The target is a winged helix-turn-helix domain-containing protein from Oscillospiraceae: MNERETQKKIILEHLTAGEKLTPADAFRLTGSTRLSARIYDLRRDGYVINTEMITVRNRFGRTATVAQYSMEANSIEQVQ

The starting binder is a nanobody: QVQLVESGGGSVQAGGSLRLSCAASGVTYERLPMGWFRQAPGKQREFVAAITWSTGSTYYADSVKGRFTITRDNAKNTMYLQMDSLKPEDTAVYYCNAVFLSSSGKLLLYWGQGTQVTVSS

In silico complex, binder last:
């Protein structure tokens, strides 16, 4: 399994756990700065992933608008 | 077929500890996150804690942070919830769940049967 597929699976698992991910979160988890590309890959694979633009504040008090990705709980098939 | 079995529930006094286990059997798909939820009588089921398989990252509801610790033993396909400093409001049926990734890419959610935790004052 190549590095791209490994990154996709890590991101998919964390979204499946209910975590909302920003690019900083994904870098911490995978070492990659390419979260939007992995989200594109996952959407192409058929996963329903939402984007919300949020404002974050750094430790110096400056703000930035970044994408936050999430997966709806109803996208997971309950067995039984 | 996948089965999840909780154990370790029981009765304790406030301030006590319990350790819950959730053992998975029949696992043939790729494992994704496992977690704990709880439901008190007359209330909706609420999230407690989750752990990822890939990185071991942990997540907790605010009401249990600092008191509960989720861990895993990958070799045993078992997840644990260490519950310390228990309060009467922690009284509930605790359910484990797990998500698996099928070979076709489906995300499949399984639930355990639940185990009762009772904390008396």
């Amino acid at each position: 399994m190549n590095e791209r597929e490994t990154q996709k699976k890590i991101i998919l698992e964390h979204l499946t756990a209910g975590e909302k991910l920003t690019p900083a979160d994904a870098f911490r988890l995978t070492g990659s700065t390419r979260l939007s590309a992995r989200i594109y890959d996952l959407r192409r694979d058929g996963y329903v992933i939402n984007t919300e633009m949020i404002t974050v504040r750094n430790r110096f008090g400056r703000t930035a608008t970044v994408a936050q990705y999430s997966m709806e709980a109803n996208s997971i098939e309950q067995v039984q | 077929q996948v089965q999840l079995v909780e154990s370790g529930g029981g009765s304790v006094q406030a301030g006590g500890s319990l350790r819950l286990s959730c053992a998975a059997s029949g696992v043939t798909y790729e494992r994704l996150p496992m977690g704990w939820f709880r439901q008190a009588p007359g209330k909706q089921r609420e999230f407690v804690a989750a752990i990822t398989w890939s990185t071991g990252s942990t997540y907790y509801a605010d009401s249990v942070k600092g008191r509960f610790t989720i861990t895993r033993d990958n070799a045993k396909n078992t997840m644990y919830l260490q519950m310390d400093s228990l309060k009467p409001e922690d009284t509930a049926v605790y359910y484990c769940n797990a998500v698996f990734l099928s070979s076709s890419g489906k995300l499949l959610l399984y639930w355990g049967q639940g185990t009762q935790v009772t904390v008396s004052s």

The site centres on two stretches of the target, a helix carrying Lys9 through Ala17 and a C-terminal segment running from Met71 to Gln80, with Glu19, Leu29 and Tyr47 nearby. The binder's CDR1 and CDR2 lie against the helix, while CDR3 reaches both stretches and pairs its backbone with the target's Glu77 and Val79. Residues are numbered sequentially along each chain, without an antibody scheme.

All structures and outcomes here are computed, and none has been confirmed by experiment. Each candidate is made from, and compared with, the best design so far, the incumbent.

## Candidate 1: Leu107Val

For Leu107Val, the model expects binding to fall sharply. The CDR3 leucine sits among the target's Leu12, Tyr47, Met71 and Ile76, and its backbone hydrogen-bonds to Glu77. Valine may be too short for this hydrophobic cluster, though the variant has no reliable pose to inspect. The starting design remains the incumbent.

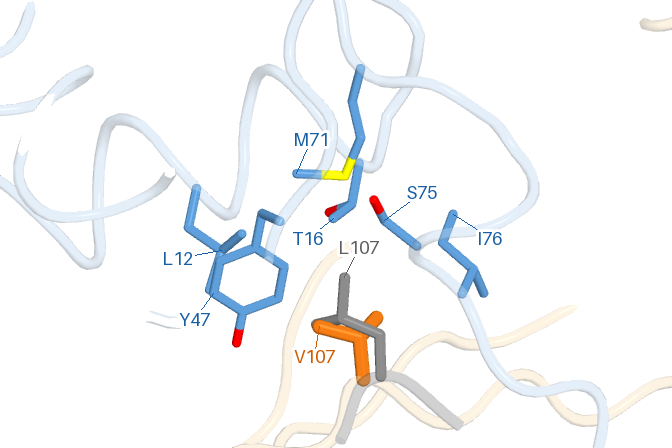
Leu107Val beside the target's Leu12, Tyr47, Met71 and Ile76, with the old side chain gray, the new one orange and target residues blue. Throughout, dashed lines are the polar contacts of just the one model drawn; some don't hold up in repeat predictions, and the text doesn't count them.

## Candidate 2: Tyr110Leu

Carrying Tyr110Leu, the binder is predicted to attach less firmly. In CDR3, leucine keeps tyrosine's contact with the target's Val79 and adds Gln80, while packing on Thr16 passes from the binder's Val99 to Leu107. These contacts do not explain the loss, though the ring may cover Val79 better. Tyrosine stays.

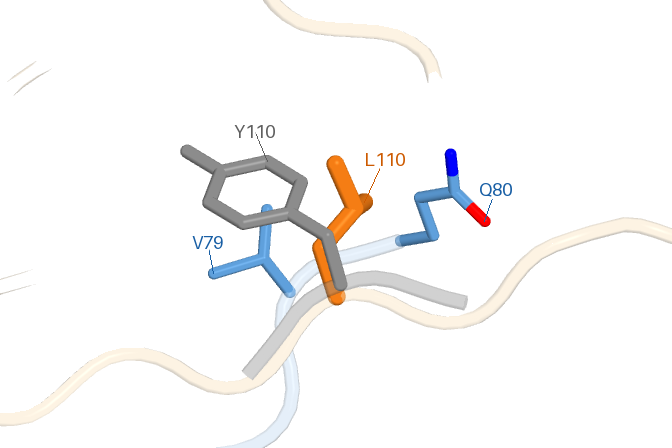
Tyr110Leu with the target's Val79 and Gln80.

## Candidate 3: Leu32Lys + Pro33Tyr

Once Leu32Lys + Pro33Tyr is introduced, the modelled interaction weakens greatly. Both original CDR1 residues rest on the target's Glu13, and the proline also meets Thr16 and Ala17. The variant cannot be placed with confidence. Tyrosine might crowd the helix, or lysine might sacrifice useful packing, and neither is kept.

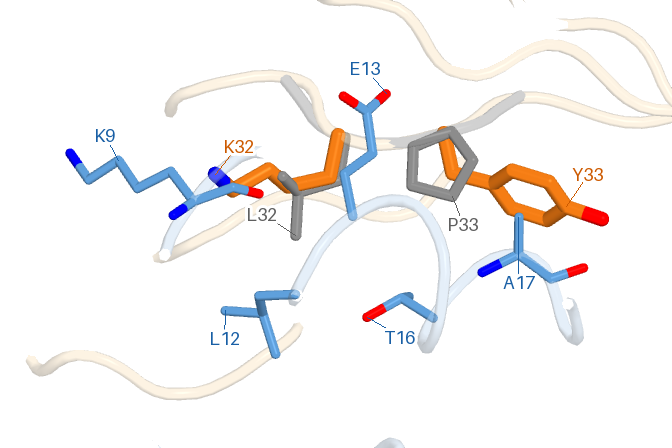
Leu32Lys + Pro33Tyr, laid onto the earlier design's pose, near the target's Lys9, Leu12, Glu13, Thr16 and Ala17.

## Candidate 4: Leu107Ala

For Leu107Ala, the model expects binding to fall. A methyl group presumably leaves the space among the target's Leu12, Tyr47, Met71 and Ile76 unfilled. The pose is again uncertain, so it is unclear why alanine suffers less than valine. Leucine stays.

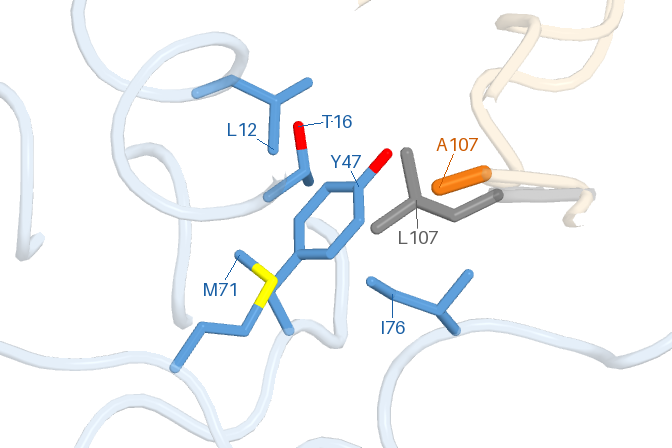
Leu107Ala with the target's Leu12, Thr16, Tyr47, Met71 and Ile76.

## Candidate 5: Lys106Asn + Leu109Trp

Carrying Lys106Asn + Leu109Trp, the binder is predicted to attach much less firmly. In CDR3, Lys106 only grazes the target's Glu77, while Leu109 leans on Gln78 and makes backbone hydrogen bonds to Glu77 and Val79. No trustworthy pose emerges. Losing a positive charge near Glu77 or forcing an indole beside the paired backbones could each be responsible, and both substitutions are dropped.

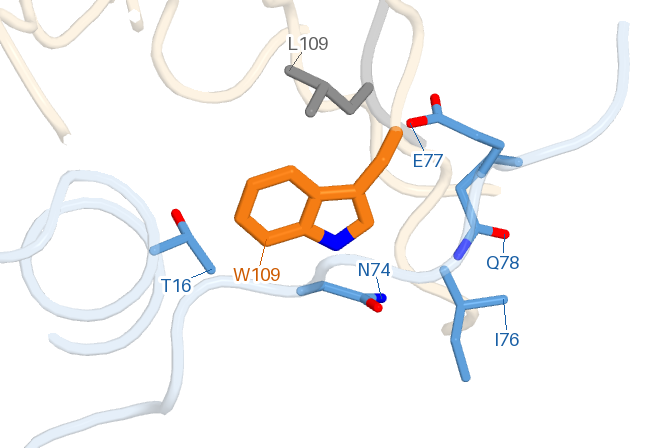
Leu109Trp with the target's Thr16, Asn74, Ile76, Glu77 and Gln78.

## Candidate 6: Lys106Arg + Leu109Arg

Once Lys106Arg + Leu109Arg is introduced, the modelled interaction strengthens. Arg106 turns a glancing contact into a salt bridge with the target's Glu77. Arg109 preserves the backbone pairing and packs along Ile76 as well as Gln78, and the binder's framework Trp111 gains a hydrogen bond to Gln78. Long, flexible, basic side chains seem to suit this segment, though the credit cannot be divided. This becomes the incumbent.

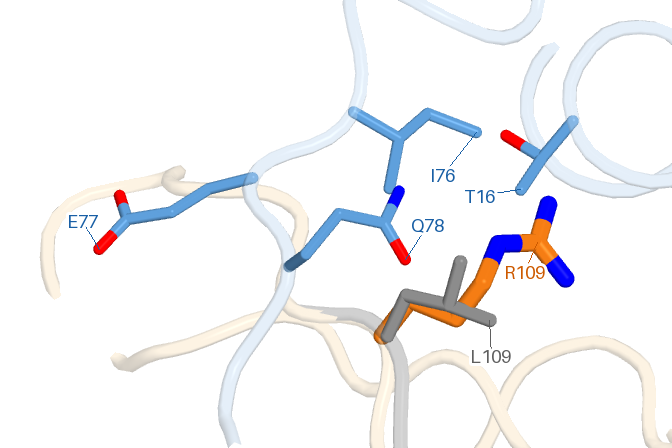
Leu109Arg with the target's Thr16, Ile76, Glu77 and Gln78.

## Candidate 7: Leu101Glu

For Leu101Glu, the model expects binding to fall steeply. This CDR3 leucine lies against the target's Leu12, where a carboxylate would probably shed water without finding a good partner. With no dependable pose, that remains an inference. Leucine is retained.

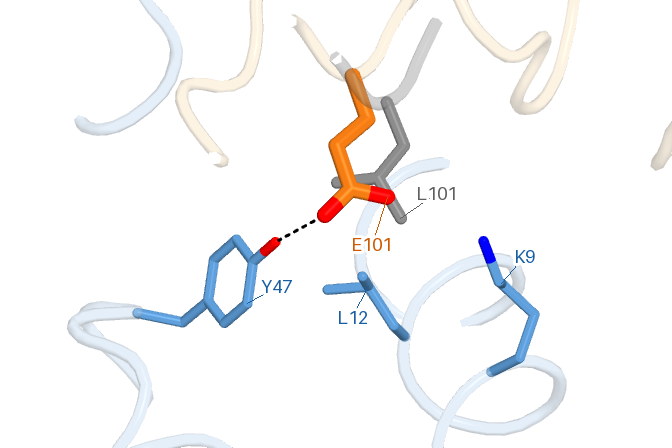
Leu101Glu with the target's Lys9, Leu12 and Tyr47.

## Candidate 8: Thr55Leu

Carrying Thr55Leu, the binder is predicted to attach more firmly. In the incumbent, this CDR2 threonine touches and hydrogen-bonds to the target's His14. Leucine gives up the bond but spans Ile10, His14 and Leu29, and the binder's Ser57 also settles against His14. Covering that hydrophobic patch appears to outweigh the polar contact. This is the new incumbent.

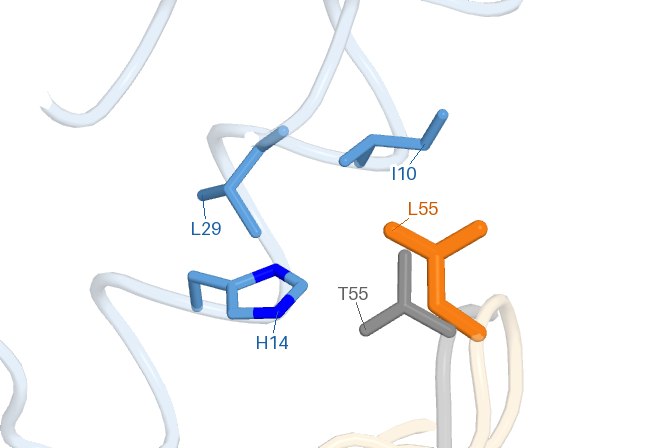
Thr55Leu with the target's Ile10, His14 and Leu29.

## Candidate 9: Leu55Tyr + Gly105Phe

Once Leu55Tyr + Gly105Phe is introduced, the modelled interaction weakens. Tyr55 keeps the target's Ile10 but loses His14 and Leu29. In CDR3, Phe105 retains glycine's backbone hydrogen bond to the target's Tyr47 and adds nothing. Poorer packing at 55 is a plausible cause, but so is losing glycine's flexibility. Neither substitution is kept.

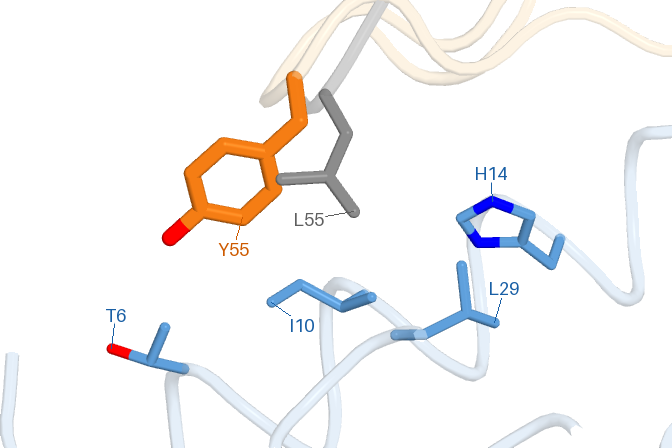
Leu55Tyr with the target's Thr6, Ile10, His14 and Leu29.

## Candidate 10: Pro33Asn

For Pro33Asn, the model expects binding to rise. Proline only packs on the helix, whereas asparagine hydrogen-bonds to the target's Thr16 and the backbone of Glu13 while still touching Ala17. Nearby, the binder's Arg31 gains a backbone hydrogen bond to Lys9, and Leu32 reaches Lys9 and Leu12, although Leu55 slips off His14. The small amide seems to seat CDR1 better, and this candidate takes over as incumbent.

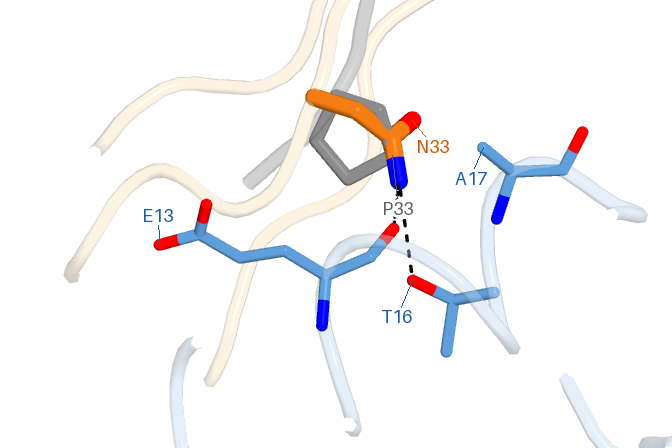
Pro33Asn with the target's Glu13, Thr16 and Ala17.

## Candidate 11: Leu107Ile

Carrying Leu107Ile, the binder is predicted to attach about as firmly. Isoleucine keeps the target's Thr16, Tyr47 and Ile76 and the backbone bond to Glu77, but loses Leu12 and Met71. Hydrogen bonds from the binder's Ser54 to Lys9 and Arg109 to Thr16 also lapse. Set against valine and alanine, tried in an earlier background, this suggests that size matters more than branching. The incumbent stands.

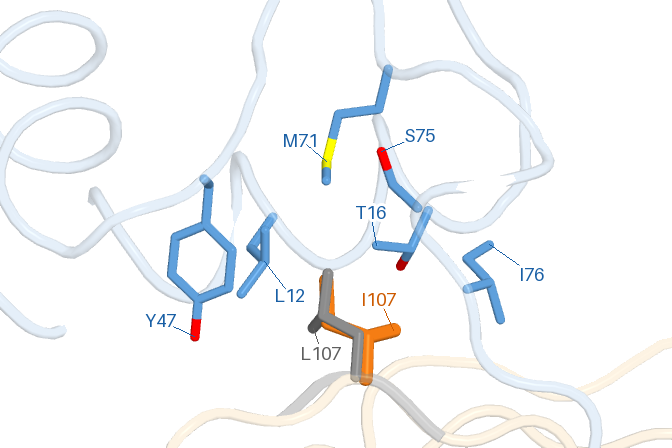
Leu107Ile with the target's Leu12, Thr16, Tyr47, Met71 and Ile76.

## Candidate 12: Ser54Thr

Once Ser54Thr is introduced, the modelled interaction persists essentially unaltered. Both CDR2 residues hydrogen-bond to the target's Lys9 and Glu13, so the hydroxyl probably does the work. Threonine's added contact with Ile10 brings no clear benefit, and serine stays.

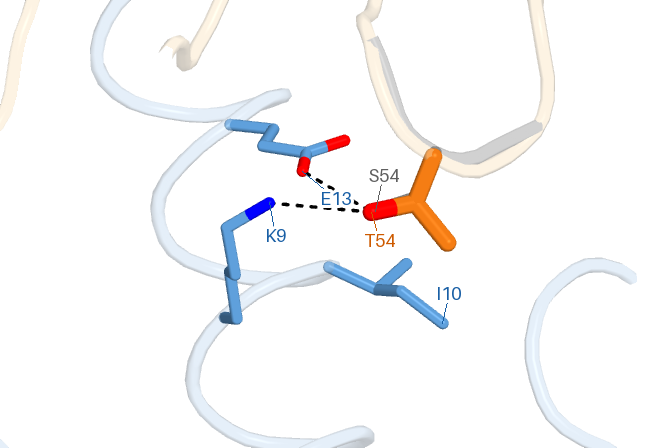
Ser54Thr with the target's Lys9, Ile10 and Glu13.

## Candidate 13: Arg106Lys

For Arg106Lys, the model expects binding to hold. In this background lysine also forms the salt bridge with the target's Glu77, so either positive charge seems to serve, and the earlier gain probably did not depend on arginine here. The incumbent keeps Arg106.

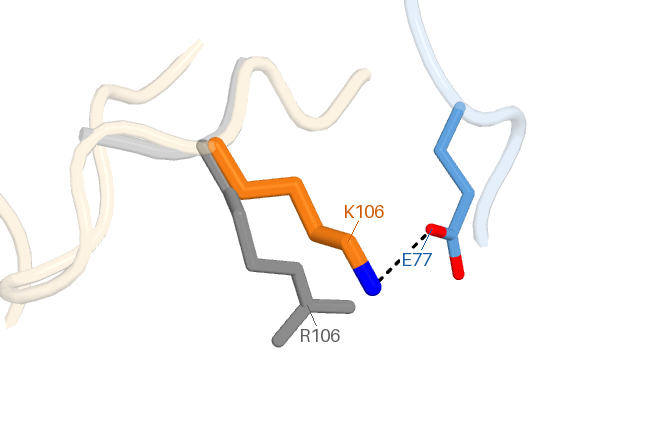
Arg106Lys with the target's Glu77.

## Candidate 14: Arg109Gln

Carrying Arg109Gln, the binder is predicted to attach with roughly equal firmness. Glutamine gives up packing on the target's Ile76 and a hydrogen bond to the Thr16 backbone, but bonds to Gln78 and preserves the backbone pairing. The binder's Leu32 loses Leu12, and Ser54 loses Lys9. Charge appears dispensable at 109, but with no gain, arginine stays.

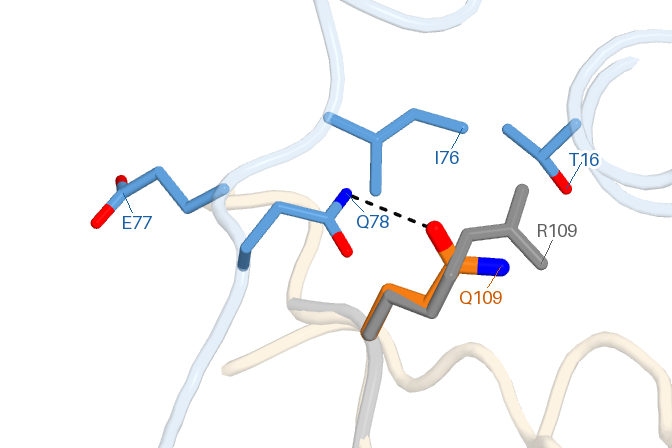
Arg109Gln with the target's Thr16, Ile76, Glu77 and Gln78.

## Candidate 15: Ala50Gly + Val99Phe

Once Ala50Gly + Val99Phe is introduced, the modelled interaction weakens markedly. In CDR2, glycine loses alanine's faint contact with the target's Ala17. In CDR3, phenylalanine presses on Thr16 and Ile76, which valine only brushed. Meanwhile the binder's Leu107 loses its backbone bond to Glu77, Leu108 leaves that same residue, and Leu32 leaves Leu12. The ring may pry the paired backbones apart, though glycine could contribute. Both are discarded.

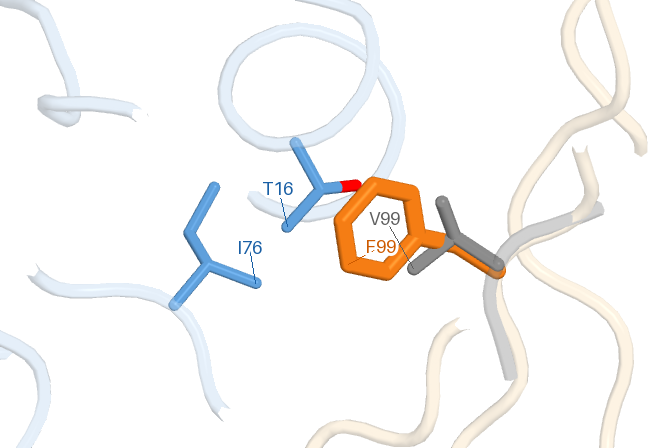
Val99Phe with the target's Thr16 and Ile76.

## Candidate 16: Thr52His + Arg109Ile

For Thr52His + Arg109Ile, the model expects binding to fall. In CDR2, His52 keeps threonine's packing on the target's Glu13 and His14 and adds hydrogen bonds to His14 and Glu19. Ile109 retains the backbone pairing but loses the bond to Thr16. The binder's Val99 gains Thr16, yet Arg31, Leu32 and Leu55 lose Lys9, Leu12 and Leu29, respectively. The new bonds may come at the cost of the wider fit, but neither substitution can be singled out. The incumbent stands.

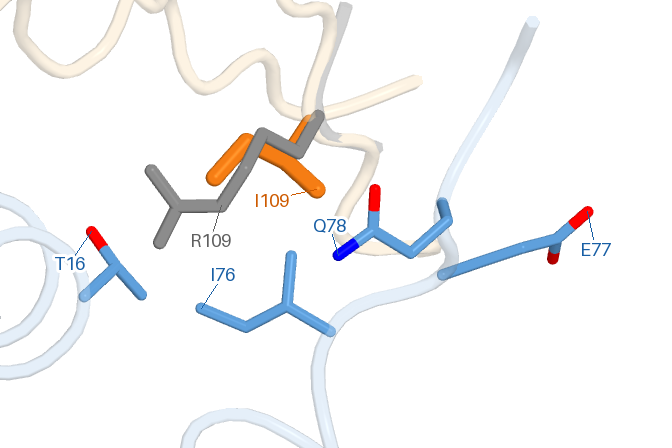
Arg109Ile with the target's Thr16, Ile76, Glu77 and Gln78.

## Candidate 17: Arg31Phe

Carrying Arg31Phe, the binder is predicted to attach about as firmly. This CDR1 position meets the target's Lys9 through its backbone, which probably explains the tolerance. The binder's Leu32 and Leu107 lose Leu12, and Ser54 loses Lys9, without evident cost. Arginine stays.

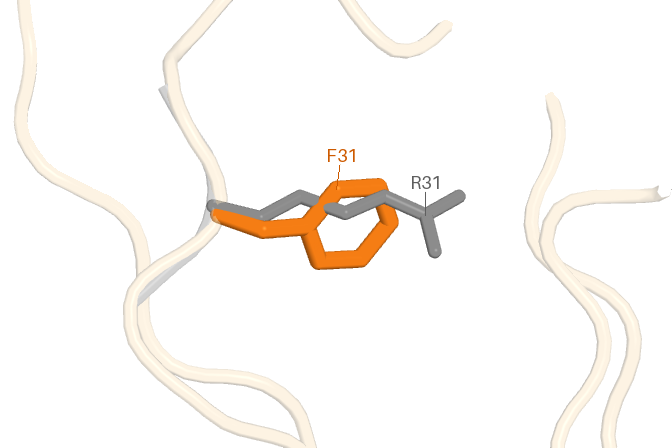
Arg31Phe, with no target residue close enough to be drawn.

## What the target wants

The best design is candidate 10, carrying Pro33Asn + Thr55Leu + Lys106Arg + Leu109Arg. Its interface is confidently modelled, and its predicted binding is far better than that of the starting nanobody.

Its sequence is: QVQLVESGGGSVQAGGSLRLSCAASGVTYERLNMGWFRQAPGKQREFVAAITWSLGSTYYADSVKGRFTITRDNAKNTMYLQMDSLKPEDTAVYYCNAVFLSSSGRLLRYWGQGTQVTVSS

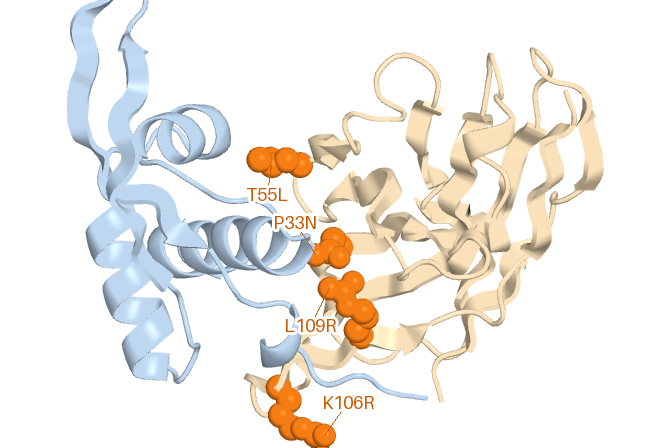
The final complex, with the target pale blue, the binder pale orange and the side chains that differ from the start as orange spheres.

Along the target's helix, the predictions favor a small amide at binder position 33 for Glu13 and Thr16, a hydroxyl at 54 for Lys9 and Glu13, and leucine at 55 for Ile10 and Leu29. In CDR3, they favor intact backbone pairing with the target's Glu77 and Val79, supported by leucine or isoleucine at 107, leucine at 101 and tyrosine at 110. Either basic residue suits 106, and a long polar one, arginine or glutamine, suits 109.

They argue against shrinking 107, placing an acid at 101 or trading the ring at 110 for leucine. Aromatics at 33, 52, 55, 99, 105 and 109 also deserve caution, although each was tried only alongside another substitution.